# Reshaping a minibinder against an ImmA/IrrE family metallo-endopeptidase

Our target is an ImmA/IrrE family metallo-endopeptidase from Candidatus Saccharibacteria: MTKEDFKRIEQKASKVLSDNYIIEPFVNVFDIANGEGISIEYRKMPQGNTDVSGFFDSTTRTIYVNVDNSIARRTYTVAHELGHYFLEHKPDEYGLYRRNNSYDEIKEQKEKEADCFAANLLMPENMIRKELREYPFLKSSIQLLADRFGVSPSAMAYRLMNLRIIKR

Our starting minibinder is: NEPAYNFKYDEDDRVTRVTLDGETVAVPELEDGESVTVELAGRELQFHKDGDEVFVFIYDEDDTLEQFLKLP

This is the structural model for those sequences.
Amino acid sequence: MTKEDFKRIEQKASKVLSDNYIIEPFVNVFDIANGEGISIEYRKMPQGNTDVSGFFDSTTRTIYVNVDNSIARRTYTVAHELGHYFLEHKPDEYGLYRRNNSYDEIKEQKEKEADCFAANLLMPENMIRKELREYPFLKSSIQLLADRFGVSPSAMAYRLMNLRIIKR
Amino acid sequence: NEPAYNFKYDEDDRVTRVTLDGETVAVPELEDGESVTVELAGRELQFHKDGDEVFVFIYDEDDTLEQFLKLP
Repeated sequence: MTKEDFKRIEQKASKVLSDNYIIEPFVNVFDIANGEGISIEYRKMPQGNTDVSGFFDSTTRTIYVNVDNSIARRTYTVAHELGHYFLEHKPDEYGLYRRNNSYDEIKEQKEKEADCFAANLLMPENMIRKELREYPFLKSSIQLLADRFGVSPSAMAYRLMNLRIIKR
Repeated sequence: NEPAYNFKYDEDDRVTRVTLDGETVAVPELEDGESVTVELAGRELQFHKDGDEVFVFIYDEDDTLEQFLKLP
């Protein structure tokens, strides 16, 4: 992804937050989806696709989420699928199913964009920096900061590294 | 130079021990979404399981994140 891609996606996520009047953590992506008329359905994934976290079906306007994933994983999945929706990624024969660790190069760019969107939606840079100014002890515990934002500590750690708040 | 941690795994690729500077500590079994913290050589090591992946957050003696690892 280019610098222009990162900026475009960050701006799109910021507009979604602004349109939904969201100014502090935790970002409720389920409410955002509902405001767009998008349903969220929890399903056991079919045999052979048990490692798929979710997908967005534009025909039914439904995000399907793997019921066996943790709450933090399910939250990230919804944000990721909203990325495909808000960035207007068109579905194709590979877009209905995703593996959590897929190496499908055909879809690599779109998946990177959706992940970038999810990170900016769930963990906005300005909200993170505000929390760290107000509660400096959160920098010493990624778990506490992650809990504040409703994400996993691994997702928060990657975010902080990408924002250069902590060293890679 | 960052400290060189040695992680030991069982036959199911689950991390079971970590060693630094001749000190070894056991790592409890983790469920999905679970974290456990162990102390080793004056540092706190938080292990976090996210699906089939395990991450390690290593804090130095001043509670500063020294290292973040994804285990194989």

The binder has 72 residues, so any higher residue number belongs to the target. The site is a largely helical patch where nonpolar I142, P153, A157, Y158 and M161 lie beside polar Q143 and S154. The binder covers it with F55, F57, L65 and F68, with Q46, H48, D50 and Y59 alongside.

Every structure and binding outcome here is a prediction, with no experimental measurement behind it. We make each mutant from the template, meaning the best design so far.

## H48Y and T64E

Through H48Y and T64E, we modify the binder, and its predicted affinity rises. On strand 5, histidine rests on P153, whereas the larger tyrosine also reaches S152 and S154. In the loop, T64 has no lasting partner, but glutamate hydrogen-bonds to S140. Either could help, and both enter the template.

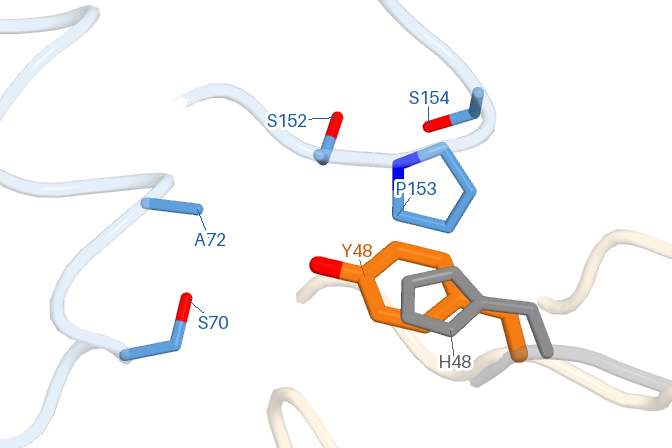
H48Y near target S152, P153 and S154, with the old side chain gray, the new one orange and target residues blue. In every panel, a dashed line is a polar contact in that particular model; a bond that most other predictions lack is treated as absent in the text.

## Q46K and D63Y

In this binder, Q46K and D63Y sharply reduce predicted binding. Q46 hydrogen-bonds to Q143 in the template, and loop residue D63 grazes S140. The mutant yields no reliable complex, so we cannot tell whether the new charge or the bulky ring is responsible.

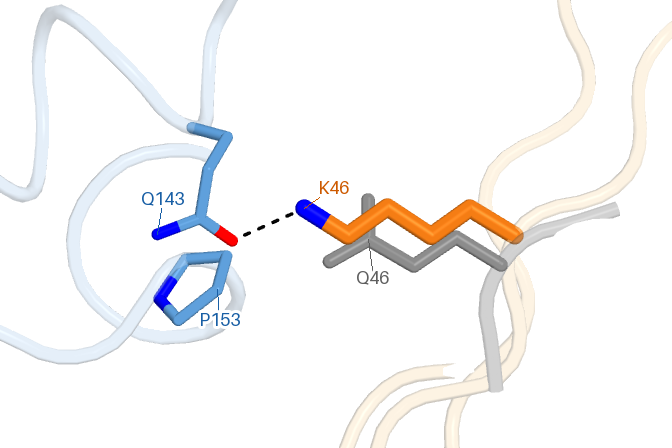
Q46K beside target Q143 and P153.

## Q46Y and E64H

Once we adopt Q46Y and E64H, the binder is expected to bind more loosely. Tyrosine lies against Q143 and P153 but gives up glutamine's hydrogen bond, and histidine loses the bond to S140. Those losses seem to outweigh a bond gained between D50 and S154.

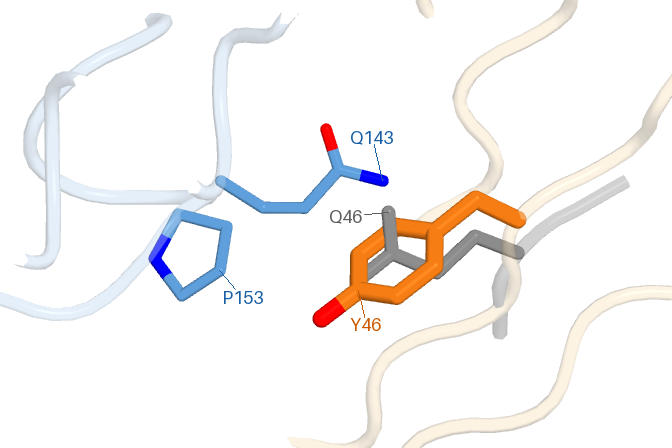
Q46Y with target Q143 and P153.

## D50E, D63G, Q67R and F68M

The D50E, D63G, Q67R and F68M mutant is predicted to show much stronger binding than the template. Position 50 trades a salt bridge with R73 for a hydrogen bond to S154, and G63 bonds to S140 through its backbone. On strand 7, R67 meets K167 despite their like charges, where glutamine had no steady partner. Flexible M68 keeps phenylalanine's contacts with A157, Y158 and M161, though not S154.

Nearby, Y59 settles against S140, E64 against K139, and L65 forms a backbone bond with K139, while Y48 leaves S152. We cannot divide the credit, and all four mutations go forward.

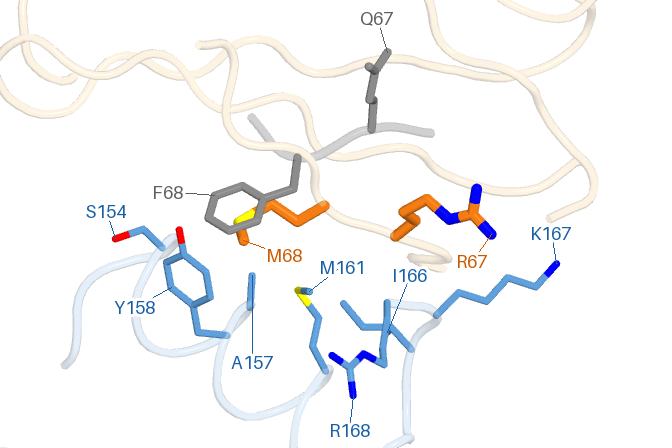
F68M and Q67R near target A157, Y158, M161 and K167.

## Y48I

The complex bearing Y48I is predicted to be tighter than the template's. Tyrosine by now touches only P153, while isoleucine touches Q143 too. E50 adds packing and a backbone hydrogen bond at S154, and F57 also reaches that serine. A compact, branched side chain may let its neighbors seat better. This becomes our template.

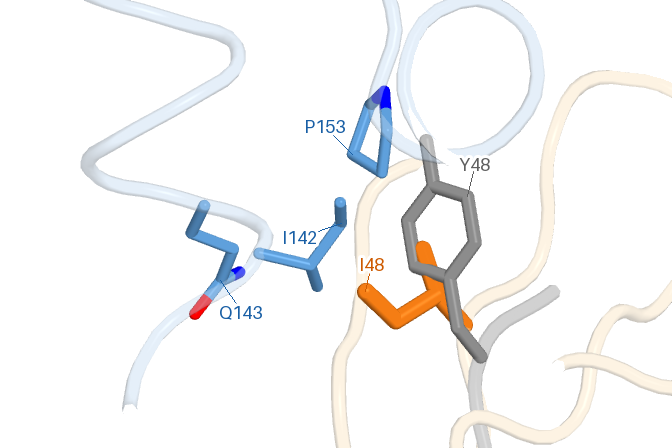
Y48I among target I142, Q143 and P153.

## E50D and G63A

With E50D and G63A, computed affinity falls. Alanine keeps the backbone bond to S140. Aspartate, one carbon shorter than glutamate, loses the bonds to S154 and merely brushes it and S152. Lost reach is the likelier cause, though this pair doesn't isolate it.

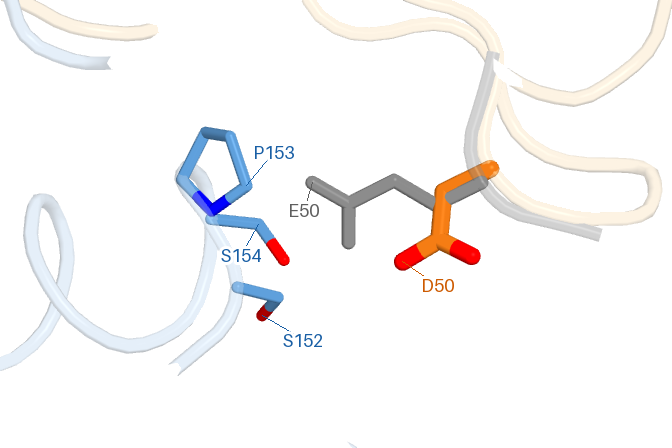
E50D beside target S152, P153 and S154.

## F57K and R67L

Here, F57K and R67L greatly weaken predicted binding, leaving no dependable binding mode. On strand 6, the template's F57 covers I142, P153, S154 and A157, a mostly nonpolar surface that should be a poor home for lysine's charge. The replacement of R67, which leans on K167, may add to the cost.

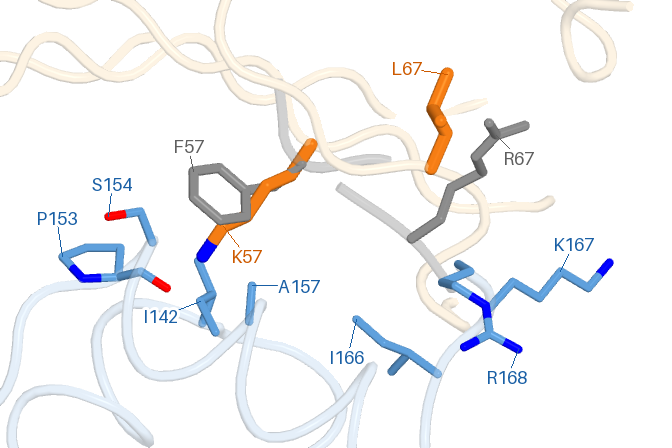
F57K and R67L, laid onto the template's pose, near target I142, P153, A157 and K167.

## E50D and Y59F

Once E50D and Y59F are in place, the modelled binder holds on far more loosely. D50 has no stable contact. F59 still lies against S140 but lacks the hydroxyl for bonding to the I142 backbone. Q46 and I48 both let go of Q143, so the disturbance appears to spread.

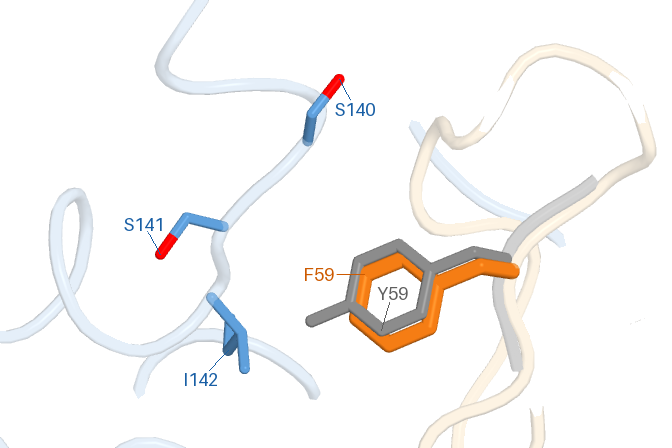
Y59F with target S140, S141 and I142.

## E66I

The E66I mutant is predicted to bind more weakly than the template. On strand 7, E66 holds K167 through a backbone bond, packing and a salt bridge. Isoleucine keeps only the backbone bond, while R67 leaves K167 and F57 leaves S154. That suggests the acidic side chain helps secure this edge.

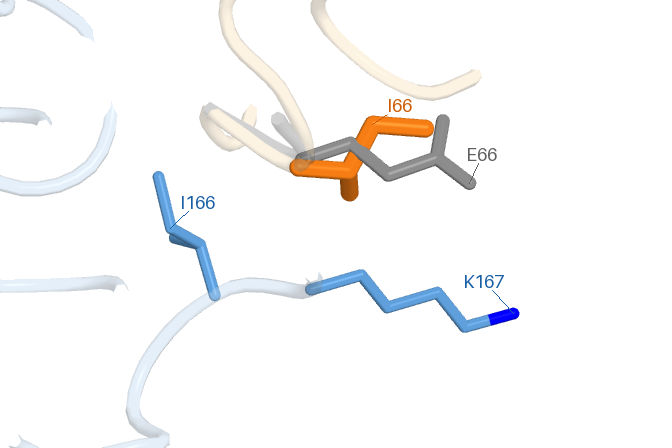
E66I beside target I166 and K167.

## E50L and E66Q

The complex carrying E50L and E66Q is predicted to be far looser, and no trustworthy arrangement emerges. Leucine cannot make glutamate's hydrogen bonds to S154, and neutral glutamine cannot form a salt bridge with K167. Both losses may matter.

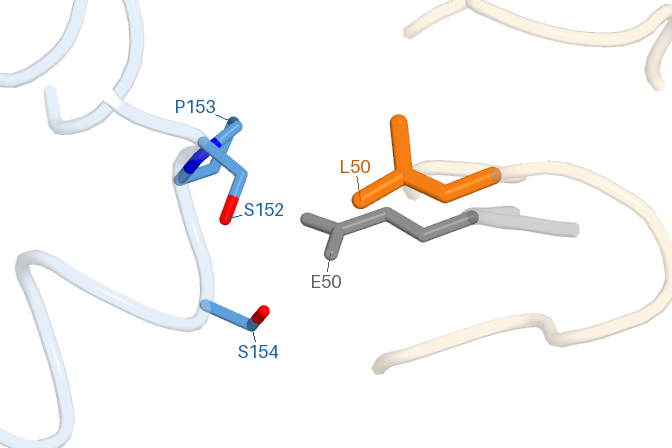
E50L, placed on the template's pose, near target S152, P153 and S154.

## F57L

Through F57L alone, predicted affinity drops steeply. Leucine keeps I142 but misses P153, S154 and A157, and Q46 and I48 lose Q143. Being hydrophobic is apparently not enough here: the broad ring seems necessary to span the patch.

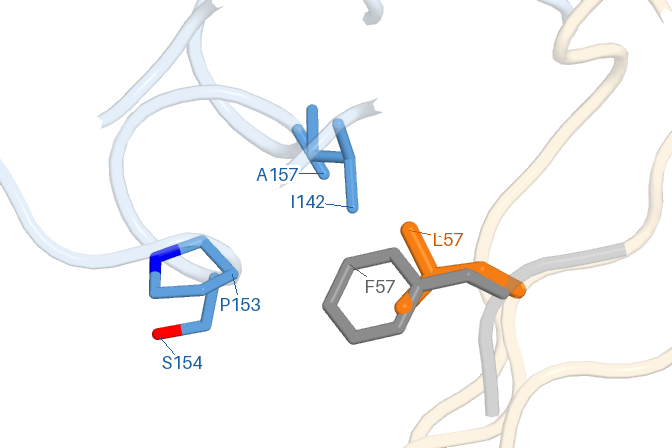
F57L among target I142, P153, S154 and A157.

## Q46E, F55Y, E66Y and M68I

In this binder, Q46E, F55Y, E66Y and M68I cut computed binding severely. E46 still bonds to Q143, Y55 and I68 keep their predecessors' partners around Y158, and binder S35 gains a bond to Q143. Y66 stays against K167 without the salt bridge, and R67 loses that lysine. These modest changes don't fully explain so large a fall.

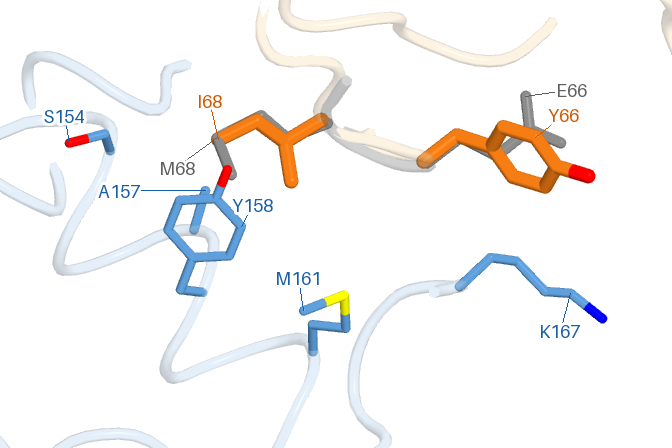
M68I and E66Y near target A157, Y158 and K167.

## E50R

Once we adopt E50R, the binder is expected to bind much more loosely. Arginine abandons S154 and only skims S152, although Y59 picks up S141. Since arginine is long, length alone cannot be the requirement; the site probably wants a hydrogen-bond acceptor at the right distance.

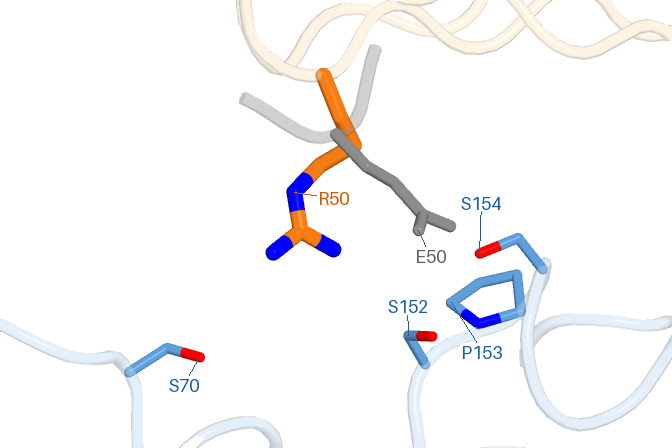
E50R beside target S152, P153 and S154.

## E2G, Y59M, M68Q and K70M

The E2G, Y59M, M68Q and K70M mutant is expected to bind far more weakly than the template, and it finds no convincing placement. In the template, E2 and K70 hardly reach K167 and Y158, respectively. Likelier causes are removing the Y59 hydroxyl and putting a polar amide where M68 meets A157 and Y158.

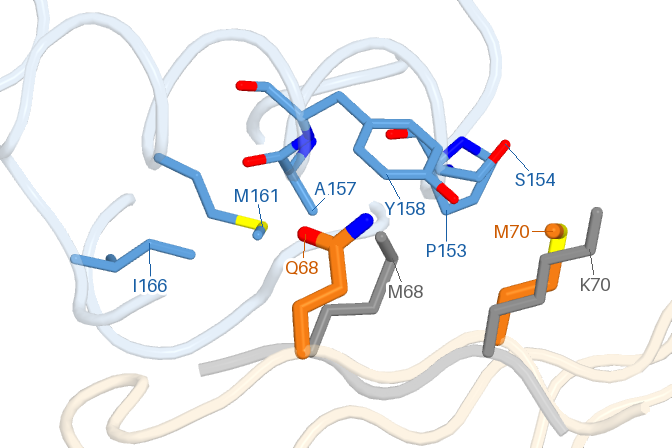
M68Q and K70M, overlaid on the template's pose, near target A157, Y158 and M161.

## E50D, F57N, Y59V and L65P

The complex with E50D, F57N, Y59V and L65P is predicted to be much looser, with no reliable geometry. These mutations shorten the acid facing S154 and remove both rings near I142. Proline also lacks the backbone NH that L65 can offer K139. Any of these could contribute.

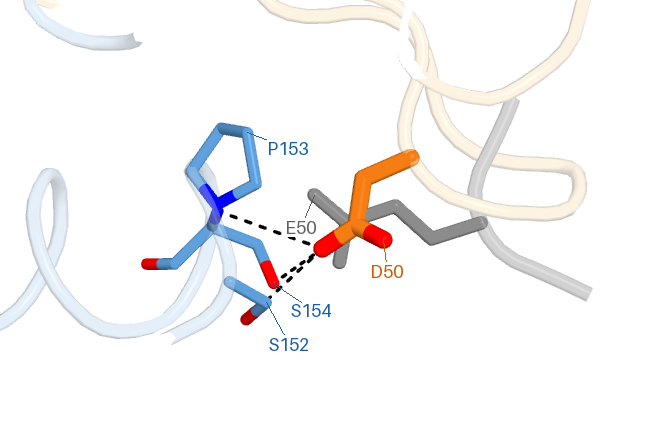
E50D with target S152, P153 and S154.

## F55V and R67Q

With F55V and R67Q, modelled affinity falls a long way. On strand 6, the smaller valine keeps S154 but loses Y158, and glutamine loses K167. The interface rearranges: Y59 leaves S140 and I142 for the K139 backbone, and I48 leaves Q143. A new salt bridge from binder E44 to K139 apparently fails to compensate.

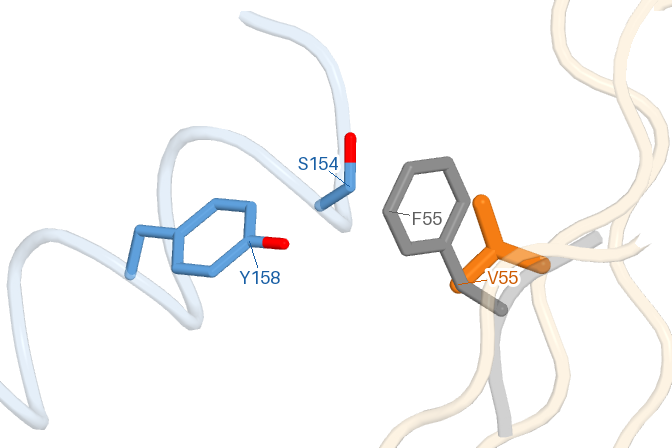
F55V beside target S154 and Y158.

## E2D, F55H, L65K and E66Q

Together, E2D, F55H, L65K and E66Q strongly reduce predicted binding, and no credible complex forms. E2 is peripheral, but histidine makes the ring against Y158 more polar, lysine puts charge where L65 meets I142 and I166, and glutamine cancels the charge paired with K167. We cannot separate their effects.

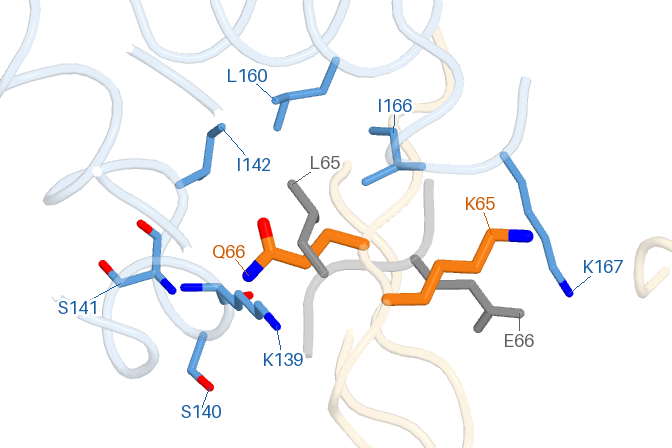
E66Q and L65K, set on the template's pose, near target I142, I166 and K167.

## Y59T and E64W

Once Y59T and E64W are introduced, the binder is expected to hold less tightly. Tryptophan rests on K139, as glutamate does, but short threonine loses S140 and the I142 backbone. G63 also releases S140, and Q46 and I48 release Q143, suggesting a loosening along this side.

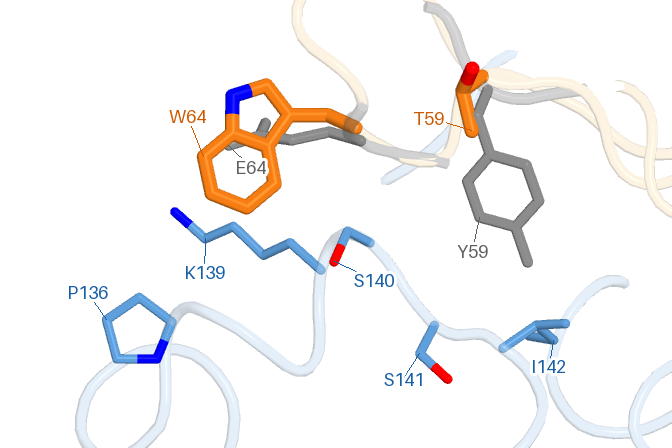
E64W and Y59T near target K139, S140 and I142.

## E64N

The E64N mutant is predicted to show weaker binding than the template. Both side chains lie against K139, so the contacts don't explain the difference. Losing negative charge near that lysine is one possibility, though no salt bridge is modelled there.

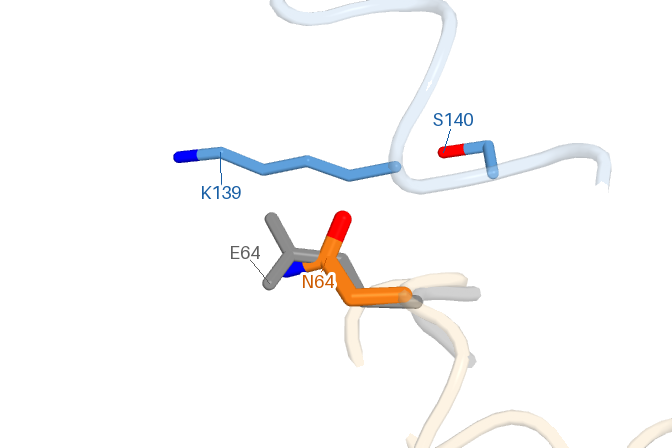
E64N beside target K139 and S140.

## What this target wants

The best design overall is the template we obtain with Y48I: NEPAYNFKYDEDDRVTRVTLDGETVAVPELEDGESVTVELAGRELQFIKEGDEVFVFIYDEDGELERMLKLP

It carries H48I, D50E, D63G, T64E, Q67R and F68M relative to the start. Its interface is modelled confidently, and its predicted binding is far stronger.

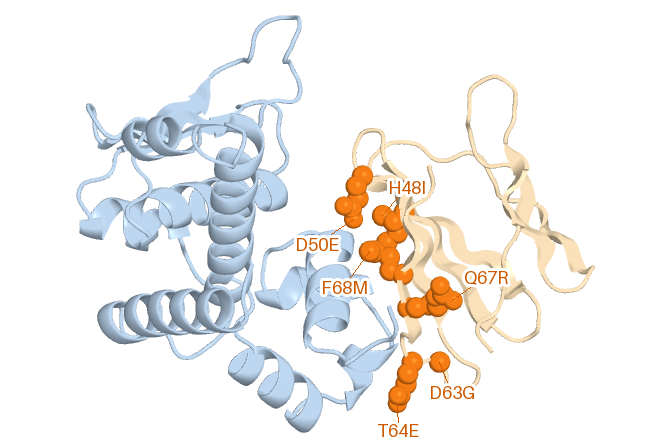
The whole final complex, with the target pale blue, the binder pale orange and side chains that differ from the start as orange spheres.

The predictions favor a nonpolar center with well-placed polar groups around it. Single mutations give our clearest evidence: a broad ring at 57 across I142, P153 and A157, a compact branched residue at 48, and glutamates at 50 for S154, at 64 beside K139 and at 66 for K167.

With less certainty, because these positions only change in combination, they favor F55 and M68 against Y158, L65 against I142 and I166, and R67 alongside K167. They likewise favor hydrogen bonds from Q46 to Q143, from Y59 to the I142 backbone, and from the G63 backbone to S140.

What they suggest avoiding is shrinking the aromatic residues, placing charge on the nonpolar patch, shortening the acid at 50 or reversing its charge, and neutralizing the acids beside the target's lysines.